Mutating a minibinder against a bacterial transcriptional activator domain

The target is a bacterial transcriptional activator domain-containing protein from unclassified Chloroflexota, possibly just one domain of it.

Target sequence: MTQANPNDLETRKLLVDGVQALLAGNRAEAQQLLLSYVDRDEMNEEAWLWLSGAVDELDDIETSLQNCLQINPNNARAQQGLEWVARQRTASV

Starting binder sequence: MSSYKELKDEAIDIAIKVEEFEKSIESKDGDEFSKFLLNLFEWFLEMLLSEVSSQNEELQKKIDEKSSSGDFNYFDFAEILIEAQ

Co-folded model of the target and the binder:
Amino acid sequence: MTQANPNDLETRKLLVDGVQALLAGNRAEAQQLLLSYVDRDEMNEEAWLWLSGAVDELDDIETSLQNCLQINPNNARAQQGLEWVARQRTASV
Amino acid sequence: MSSYKELKDEAIDIAIKVEEFEKSIESKDGDEFSKFLLNLFEWFLEMLLSEVSSQNEELQKKIDEKSSSGDFNYFDFAEILIEAQ
Repeated sequence: MTQANPNDLETRKLLVDGVQALLAGNRAEAQQLLLSYVDRDEMNEEAWLWLSGAVDELDDIETSLQNCLQINPNNARAQQGLEWVARQRTASV
Repeated sequence: MSSYKELKDEAIDIAIKVEEFEKSIESKDGDEFSKFLLNLFEWFLEMLLSEVSSQNEELQKKIDEKSSSGDFNYFDFAEILIEAQ
């Protein structure tokens, strides 16, 4: 059985706590935790995807999803999220 | 490293909260962004279940059976985990 590194456990805890805060509707706490999660590895596409669910502003949601797709252009969830963003921008015209 | 019991309890707690989230968005007539979030939460549950099942062969067998048959319902996660020993 492979032991996890302490940094891996700490990084996992940031994600778990961030997702739990998001489920509880505590978006300020979720943003703080998920920003820290992104900071652990900015090349982690999944981190940007989770952050997109926690930020408030449409521009921030878009940027997070775009960062996810820059790392992995085939991420279906990020593609669907950007389709939602596009619909919001069109509706506001 | 988290123990099996800790991972199992964590997954159960989160599965219950995701079910509550899913029910809450049904009462709001399915906001598209909330559906996007629900998809992320369900994917997270899949990851947690995989962590727990890696330490429980009978649980892994149950998951494999349900996945193969196409009957698997992520909203049943809590019951599956609670029944696991």

All structures and outcomes here come from a prediction model rather than measurement, and real binding may differ.

What does Glu10Asp do in the binder's first helix?

Result: It ranks about level with the starting design, which remains the running best. Glu10 forms a salt bridge with target Arg12 and rests against target Val16. The shorter aspartate loses the bridge and only grazes target Val16 and Gln20, while binder Lys17 gains contact with target Leu23. This bridge appears dispensable.

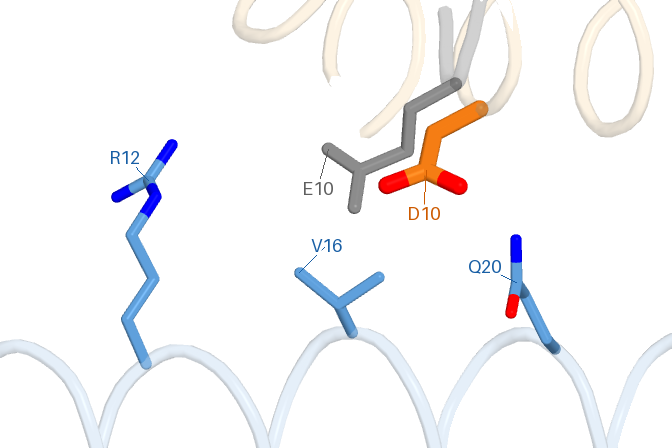
Glu10Asp beside target Arg12, Val16 and Gln20, with the old side chain gray, the new one orange and target residues blue. Dashes in these pictures mark polar contacts in a single prediction; the text counts only contacts that most of the models share.

How does the binder fare with Ile14Leu + Phe36Arg + Glu51Lys?

Result: Computed binding goes down sharply. The original residues touch target Gln20, Leu49 with Gly81, and Arg12, respectively; no replacement holds a steady contact. The binder shifts, and its Glu10 and Asp13 lose their partners too. Arginine on a nonpolar patch and lysine facing target Arg12 are both plausible causes, but their effects cannot be separated.

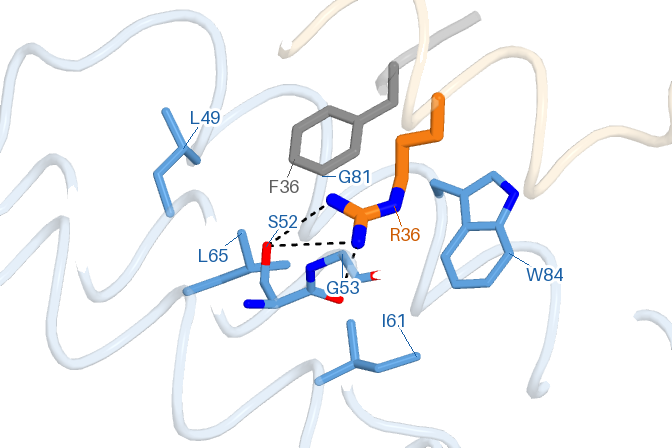
Phe36Arg with nearby target residues, including Leu49, Gly81 and Trp84.

What happens with Ile14Leu + Phe41Met + Phe44Glu?

Result: The variant ranks far worse, and the model cannot place it reliably. In the second helix, Phe41 normally covers target Val19, Leu22, Leu23 and Trp50, while Phe44 covers target Leu15, Val16, Val19 and Trp50. Removing both rings and bringing a charge to this greasy surface probably costs much, though the first-helix mutation may contribute.

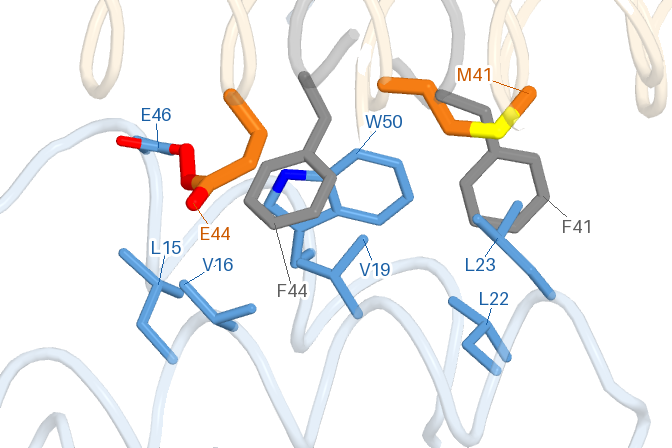
Phe44Glu and Phe41Met near target Leu15, Val19, Leu23 and Trp50.

And Ile14Phe + Phe36Glu + Phe44Met?

Result: This comes out far behind in the prediction, with no dependable pose from which to read new contacts. The mutations alter the residue against target Gln20 and remove rings from the target's Leu49 and Val19 patches. Glutamate seems ill suited to nonpolar packing, but no single mutation can be blamed.

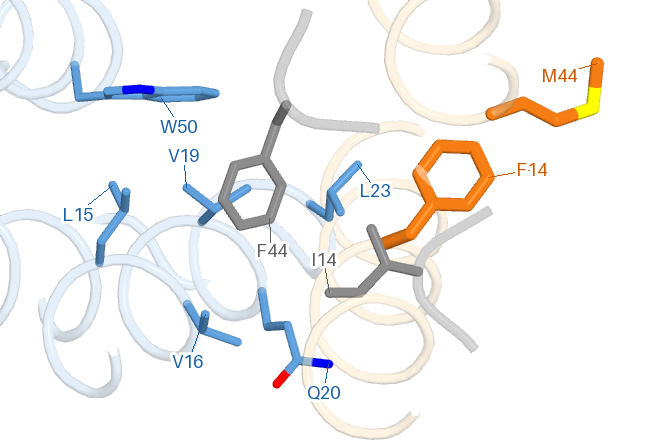
Phe44Met and Ile14Phe laid onto the earlier pose, near target Val16, Val19, Gln20 and Trp50.

What is the effect of Leu37Ile in the second helix?

Result: The ranking hardly moves, so the starting design stays. Both side chains lie against target Gly53, which has no side chain of its own and seems to accept either hydrophobic shape. Elsewhere, binder Lys17 picks up target Gln20 and Leu23 as binder Phe21 leaves that leucine.

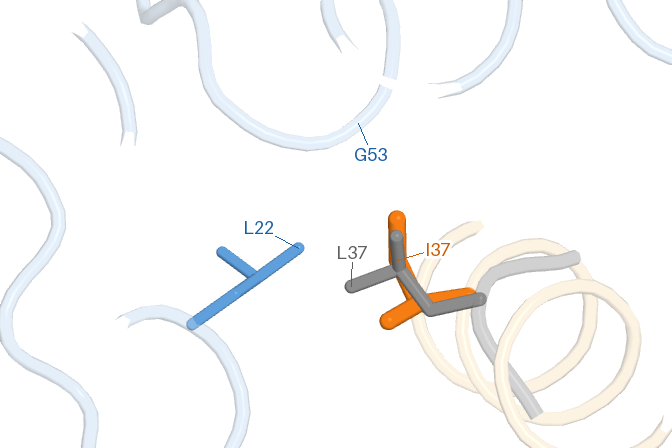
Leu37Ile beside target Leu22 and Gly53.

How does Phe44Leu compare?

Result: It is predicted to bind far worse. Leucine keeps target Val19 and Trp50 but misses Leu15 and Val16, which the ring reaches. Binder Val18 and Phe21 also lose target Leu23, and binder Phe36 loses target Leu49, with new contacts elsewhere failing to compensate. Hydrophobicity alone seems insufficient at position 44; the ring's breadth probably matters.

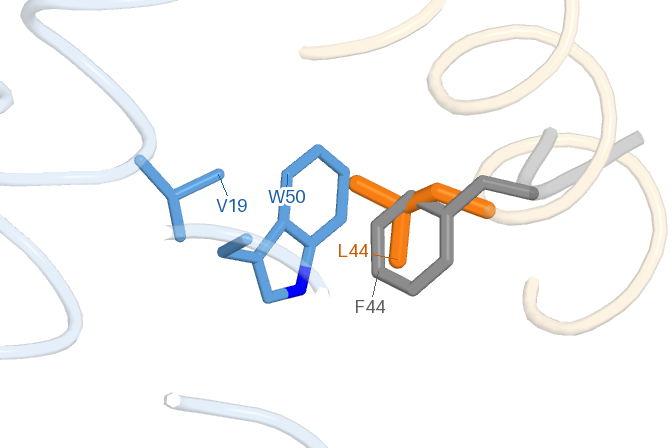
Phe44Leu near target Val19 and Trp50, with the old binder laid onto the new pose.

What follows from Glu51Pro, further along that helix?

Result: The variant ranks much worse. Glu51 pairs with target Arg12, whereas proline makes no lasting target contact. Proline also lacks the backbone hydrogen that a helix uses for bonding, so the cost could come from the lost salt bridge, a disturbed helix or both.

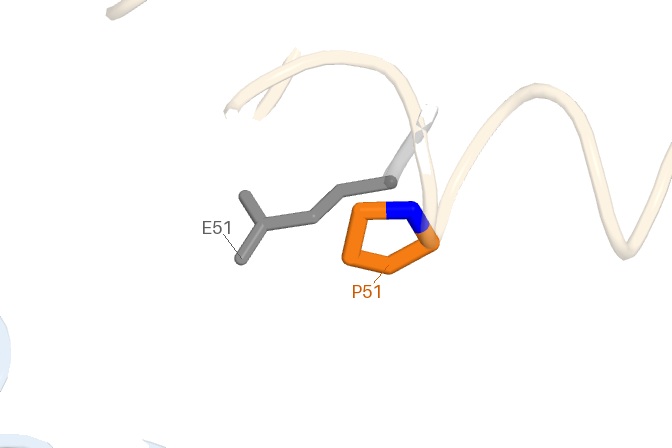
Glu51Pro, with the old binder laid onto the new pose and no target residue close enough to draw.

What about Phe41His?

Result: Computed binding falls steeply, and the binder's position becomes uncertain. Histidine is still a flat ring, but smaller and more polar than phenylalanine. It is probably a poor match for the hydrophobic surface of target Val19, Leu22, Leu23 and Trp50.

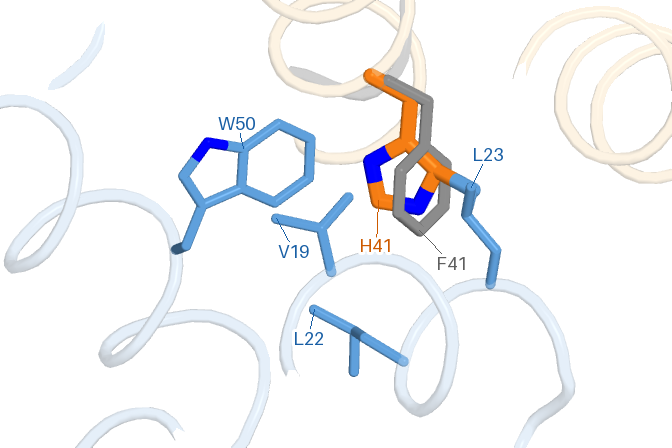
Phe41His among target Val19, Leu22, Leu23 and Trp50.

How does Leu7Trp play out in the first helix?

Result: Predicted binding is about the same, and the mutation is not kept. Leucine only brushes target Arg12, while tryptophan lies against both Arg12 and Val16. However, binder Glu10 trades its Arg12 bridge for a hydrogen bond to target Gln20, and binder Lys17 replaces Val18 and Phe21 on target Leu23. Gains and losses may cancel.

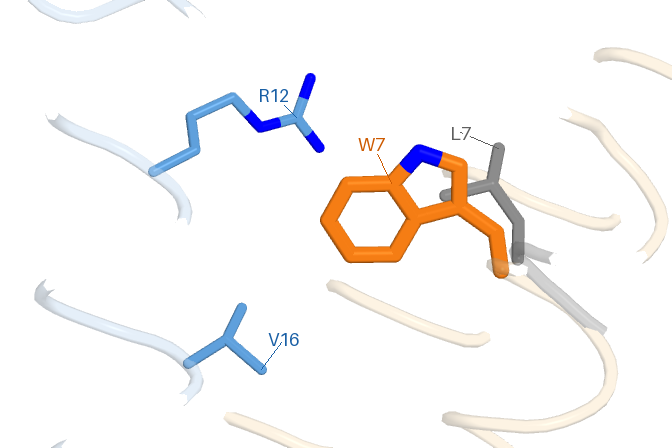
Leu7Trp beside target Arg12 and Val16.

Where does Leu40Ala leave the design?

Result: It lands far behind the running best in the prediction. Leucine touches target Leu49 and Trp50; alanine retains only Trp50. Binder Asn39 also loses its hydrogen bond to target Arg77, and binder Trp43 loses target Trp50. The small methyl group probably leaves a gap that loosens neighboring contacts.

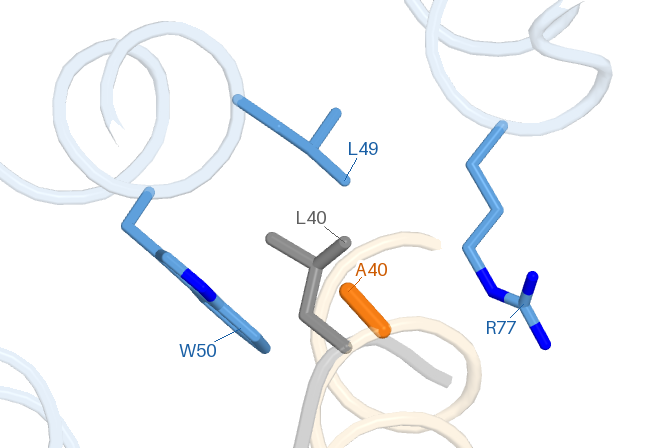
Leu40Ala with target Leu49, Trp50 and Arg77.

What comes of Asp13Asn + Gln60Ala + Asn73Leu?

Result: There is no clear change in rank, and none is carried forward. Asparagine preserves the hydrogen bond that Asp13 makes to target Gln20, suggesting that it needs no charge. Binder positions 60, in the third helix, and 73, in a loop, have no steady target contact before or after.

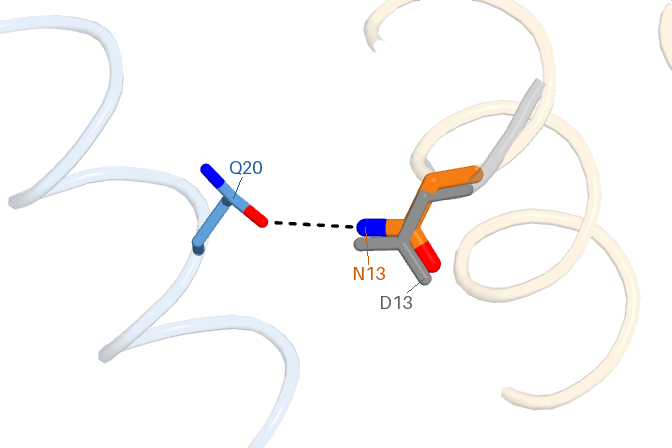
Asp13Asn beside target Gln20.

How is Ser2Pro + Phe21Met + Phe36Ala received?

Result: The variant is predicted to bind much worse and adopts a different pose. Near the binder's tip, proline rests on target Leu9, which serine only skims. But Met21 does not hold target Leu23, and Ala36 does not hold target Leu49 or Gly81. Losing the rings is a likely cause, although neither loss is tested alone.

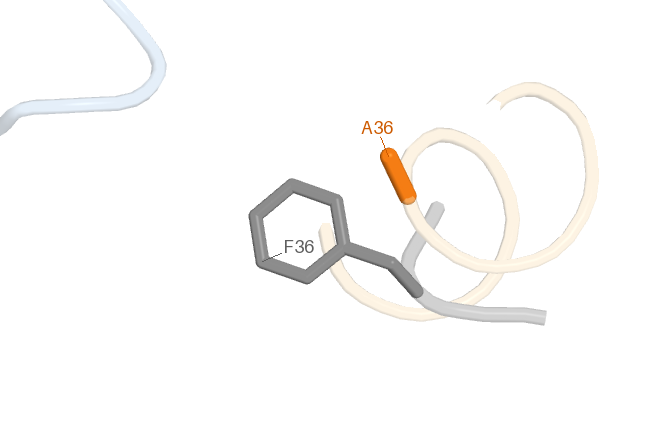
Phe36Ala, with the old binder laid onto the new pose and no target residue near enough to show.

What does Ile14Phe do by itself?

Result: It ranks better and becomes the running best. Isoleucine touches only target Gln20, while phenylalanine spans Val19, Gln20 and Leu23, plausibly extending the hydrophobic cover that binder Phe41 provides. Binder Lys17 takes over from Val18 on target Leu23. The earlier setback involving Ile14Phe therefore probably arose from its companions, Phe36Glu and Phe44Met.

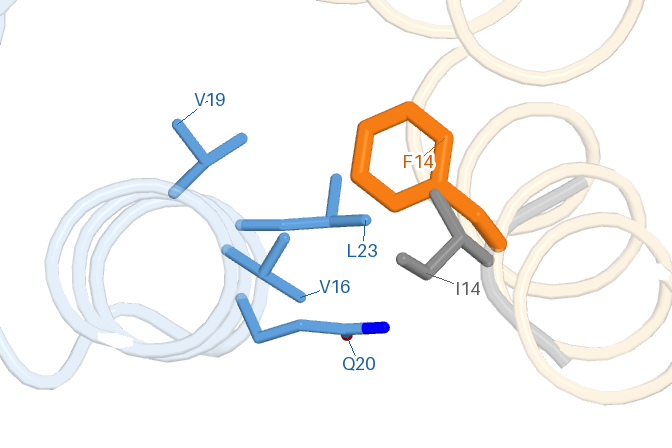
Ile14Phe against target Val16, Val19, Gln20 and Leu23.

With Phe14 in place, what is the effect of Ser2Gln?

Result: Computed binding is essentially unchanged, so Ser2 stays. Serine has no steady partner in the running best, and the longer glutamine hydrogen-bonds to target Arg12. Such a bond from a terminal loop may gain little over bonding to water.

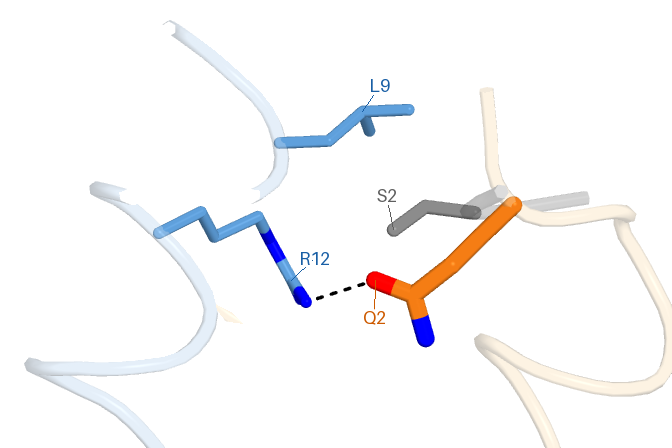
Ser2Gln near target Leu9 and Arg12.

How does Ser2Val + Phe36Trp + Ala84Val perform?

Result: It comes out ahead in the prediction, and all three mutations join the running best. There, Phe36 had been touching only target Gly81. Tryptophan reaches target Leu49, Leu65, Gln80 and Gly81, and its ring nitrogen can supply the hydrogen bond seen to the backbone of target Arg77. Binder Val2 gains packing on target Arg12, binder position 84 still has no steady contact, and binder Phe33 loses target Ile61. Trp36 is the most plausible contributor, but no variant isolates it.

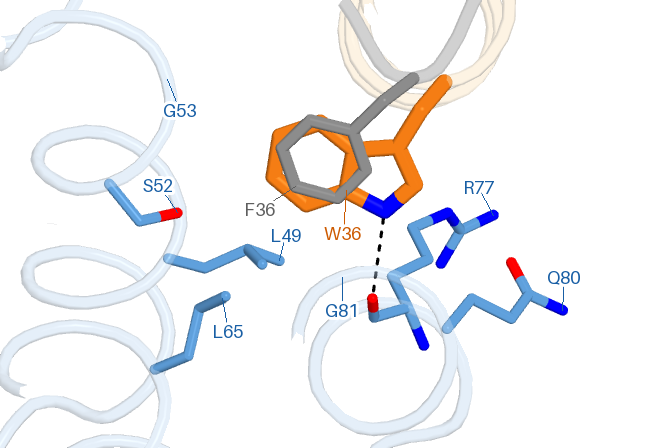
Phe36Trp among target residues including Leu49, Leu65, Arg77, Gln80 and Gly81.

What happens on adding Glu20Lys + Asn39Asp + Gln60Lys?

Result: The variant ties roughly with the running best and is set aside. Aspartate turns Asn39's hydrogen bond with target Arg77 into a salt bridge, while binder positions 20 and 60 remain without steady partners. Binder Glu10, Trp36 and Leu40 lose target Val16, Gln80 and Leu49, respectively, perhaps offsetting any benefit.

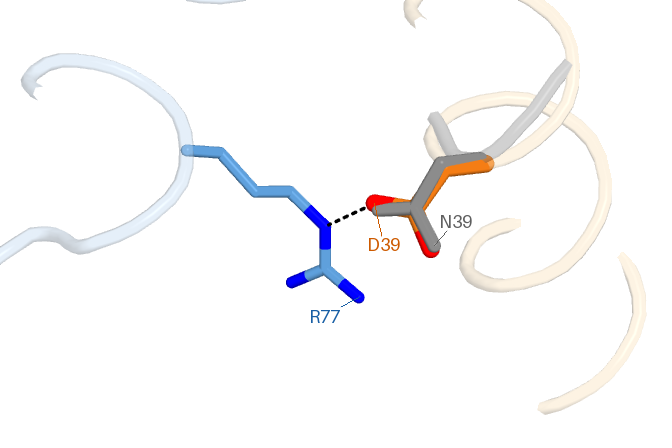
Asn39Asp beside target Arg77.

And what of Glu10Ile + Phe14Asp + Lys17Gly in the first helix?

Result: It ranks far worse, with no trustworthy pose. The mutations remove the acid paired with target Arg12, the ring across target Val19, Gln20 and Leu23, and the lysine on that leucine. Aspartate against nonpolar residues and helix-weakening glycine could each hurt, but their shares are unknown.

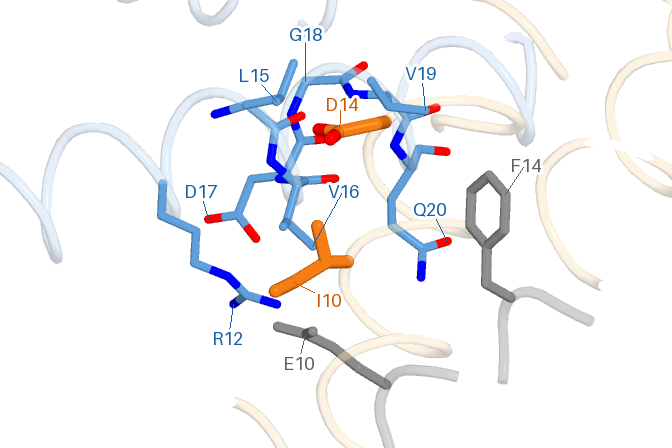
Phe14Asp and Glu10Ile laid onto the earlier pose, near target Arg12, Val16, Val19 and Gln20.

The best design overall carries Ser2Val + Ile14Phe + Phe36Trp + Ala84Val. It is predicted to bind far better than the start, with a confidently modelled interface.

Final binder sequence: MVSYKELKDEAIDFAIKVEEFEKSIESKDGDEFSKWLLNLFEWFLEMLLSEVSSQNEELQKKIDEKSSSGDFNYFDFAEILIEVQ

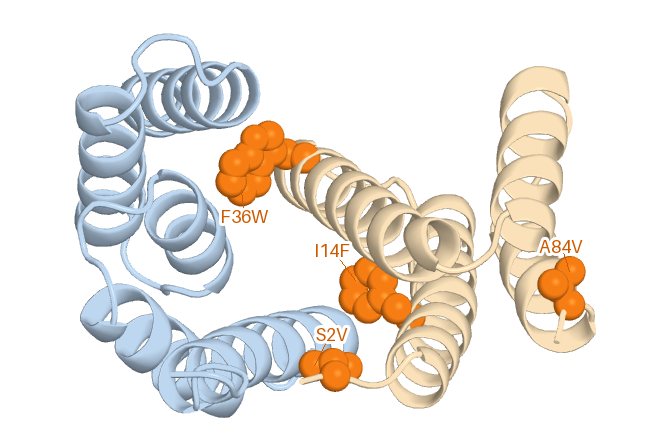
The final complex, with the target pale blue, the binder pale orange and side chains that differ from the start as orange spheres.

The predictions favor broad hydrophobic cover of the target's helices. Binder Phe41 and Phe44 serve the surface around target Val19 and Trp50, and binder Leu40 bridges target Leu49 and Trp50. Phenylalanine at binder position 14 extends that cover toward target Leu23. Tryptophan at binder position 36 appears to suit the site between target Leu49 and Gly81, though it is tested only in combination. Binder Phe33 and Trp43 also lie against target Trp84 and Trp50, respectively, but are never varied.

Polar contacts look more forgiving: binder positions 10, 13 and 39 tolerate similar side chains, and an added hydrogen bond or salt bridge brings no clear predicted gain. The predictions favor keeping binder Glu51 opposite target Arg12. They argue against proline there, smaller or more polar residues at binder positions 40, 41 and 44, and, less certainly, charges at 14 and 36.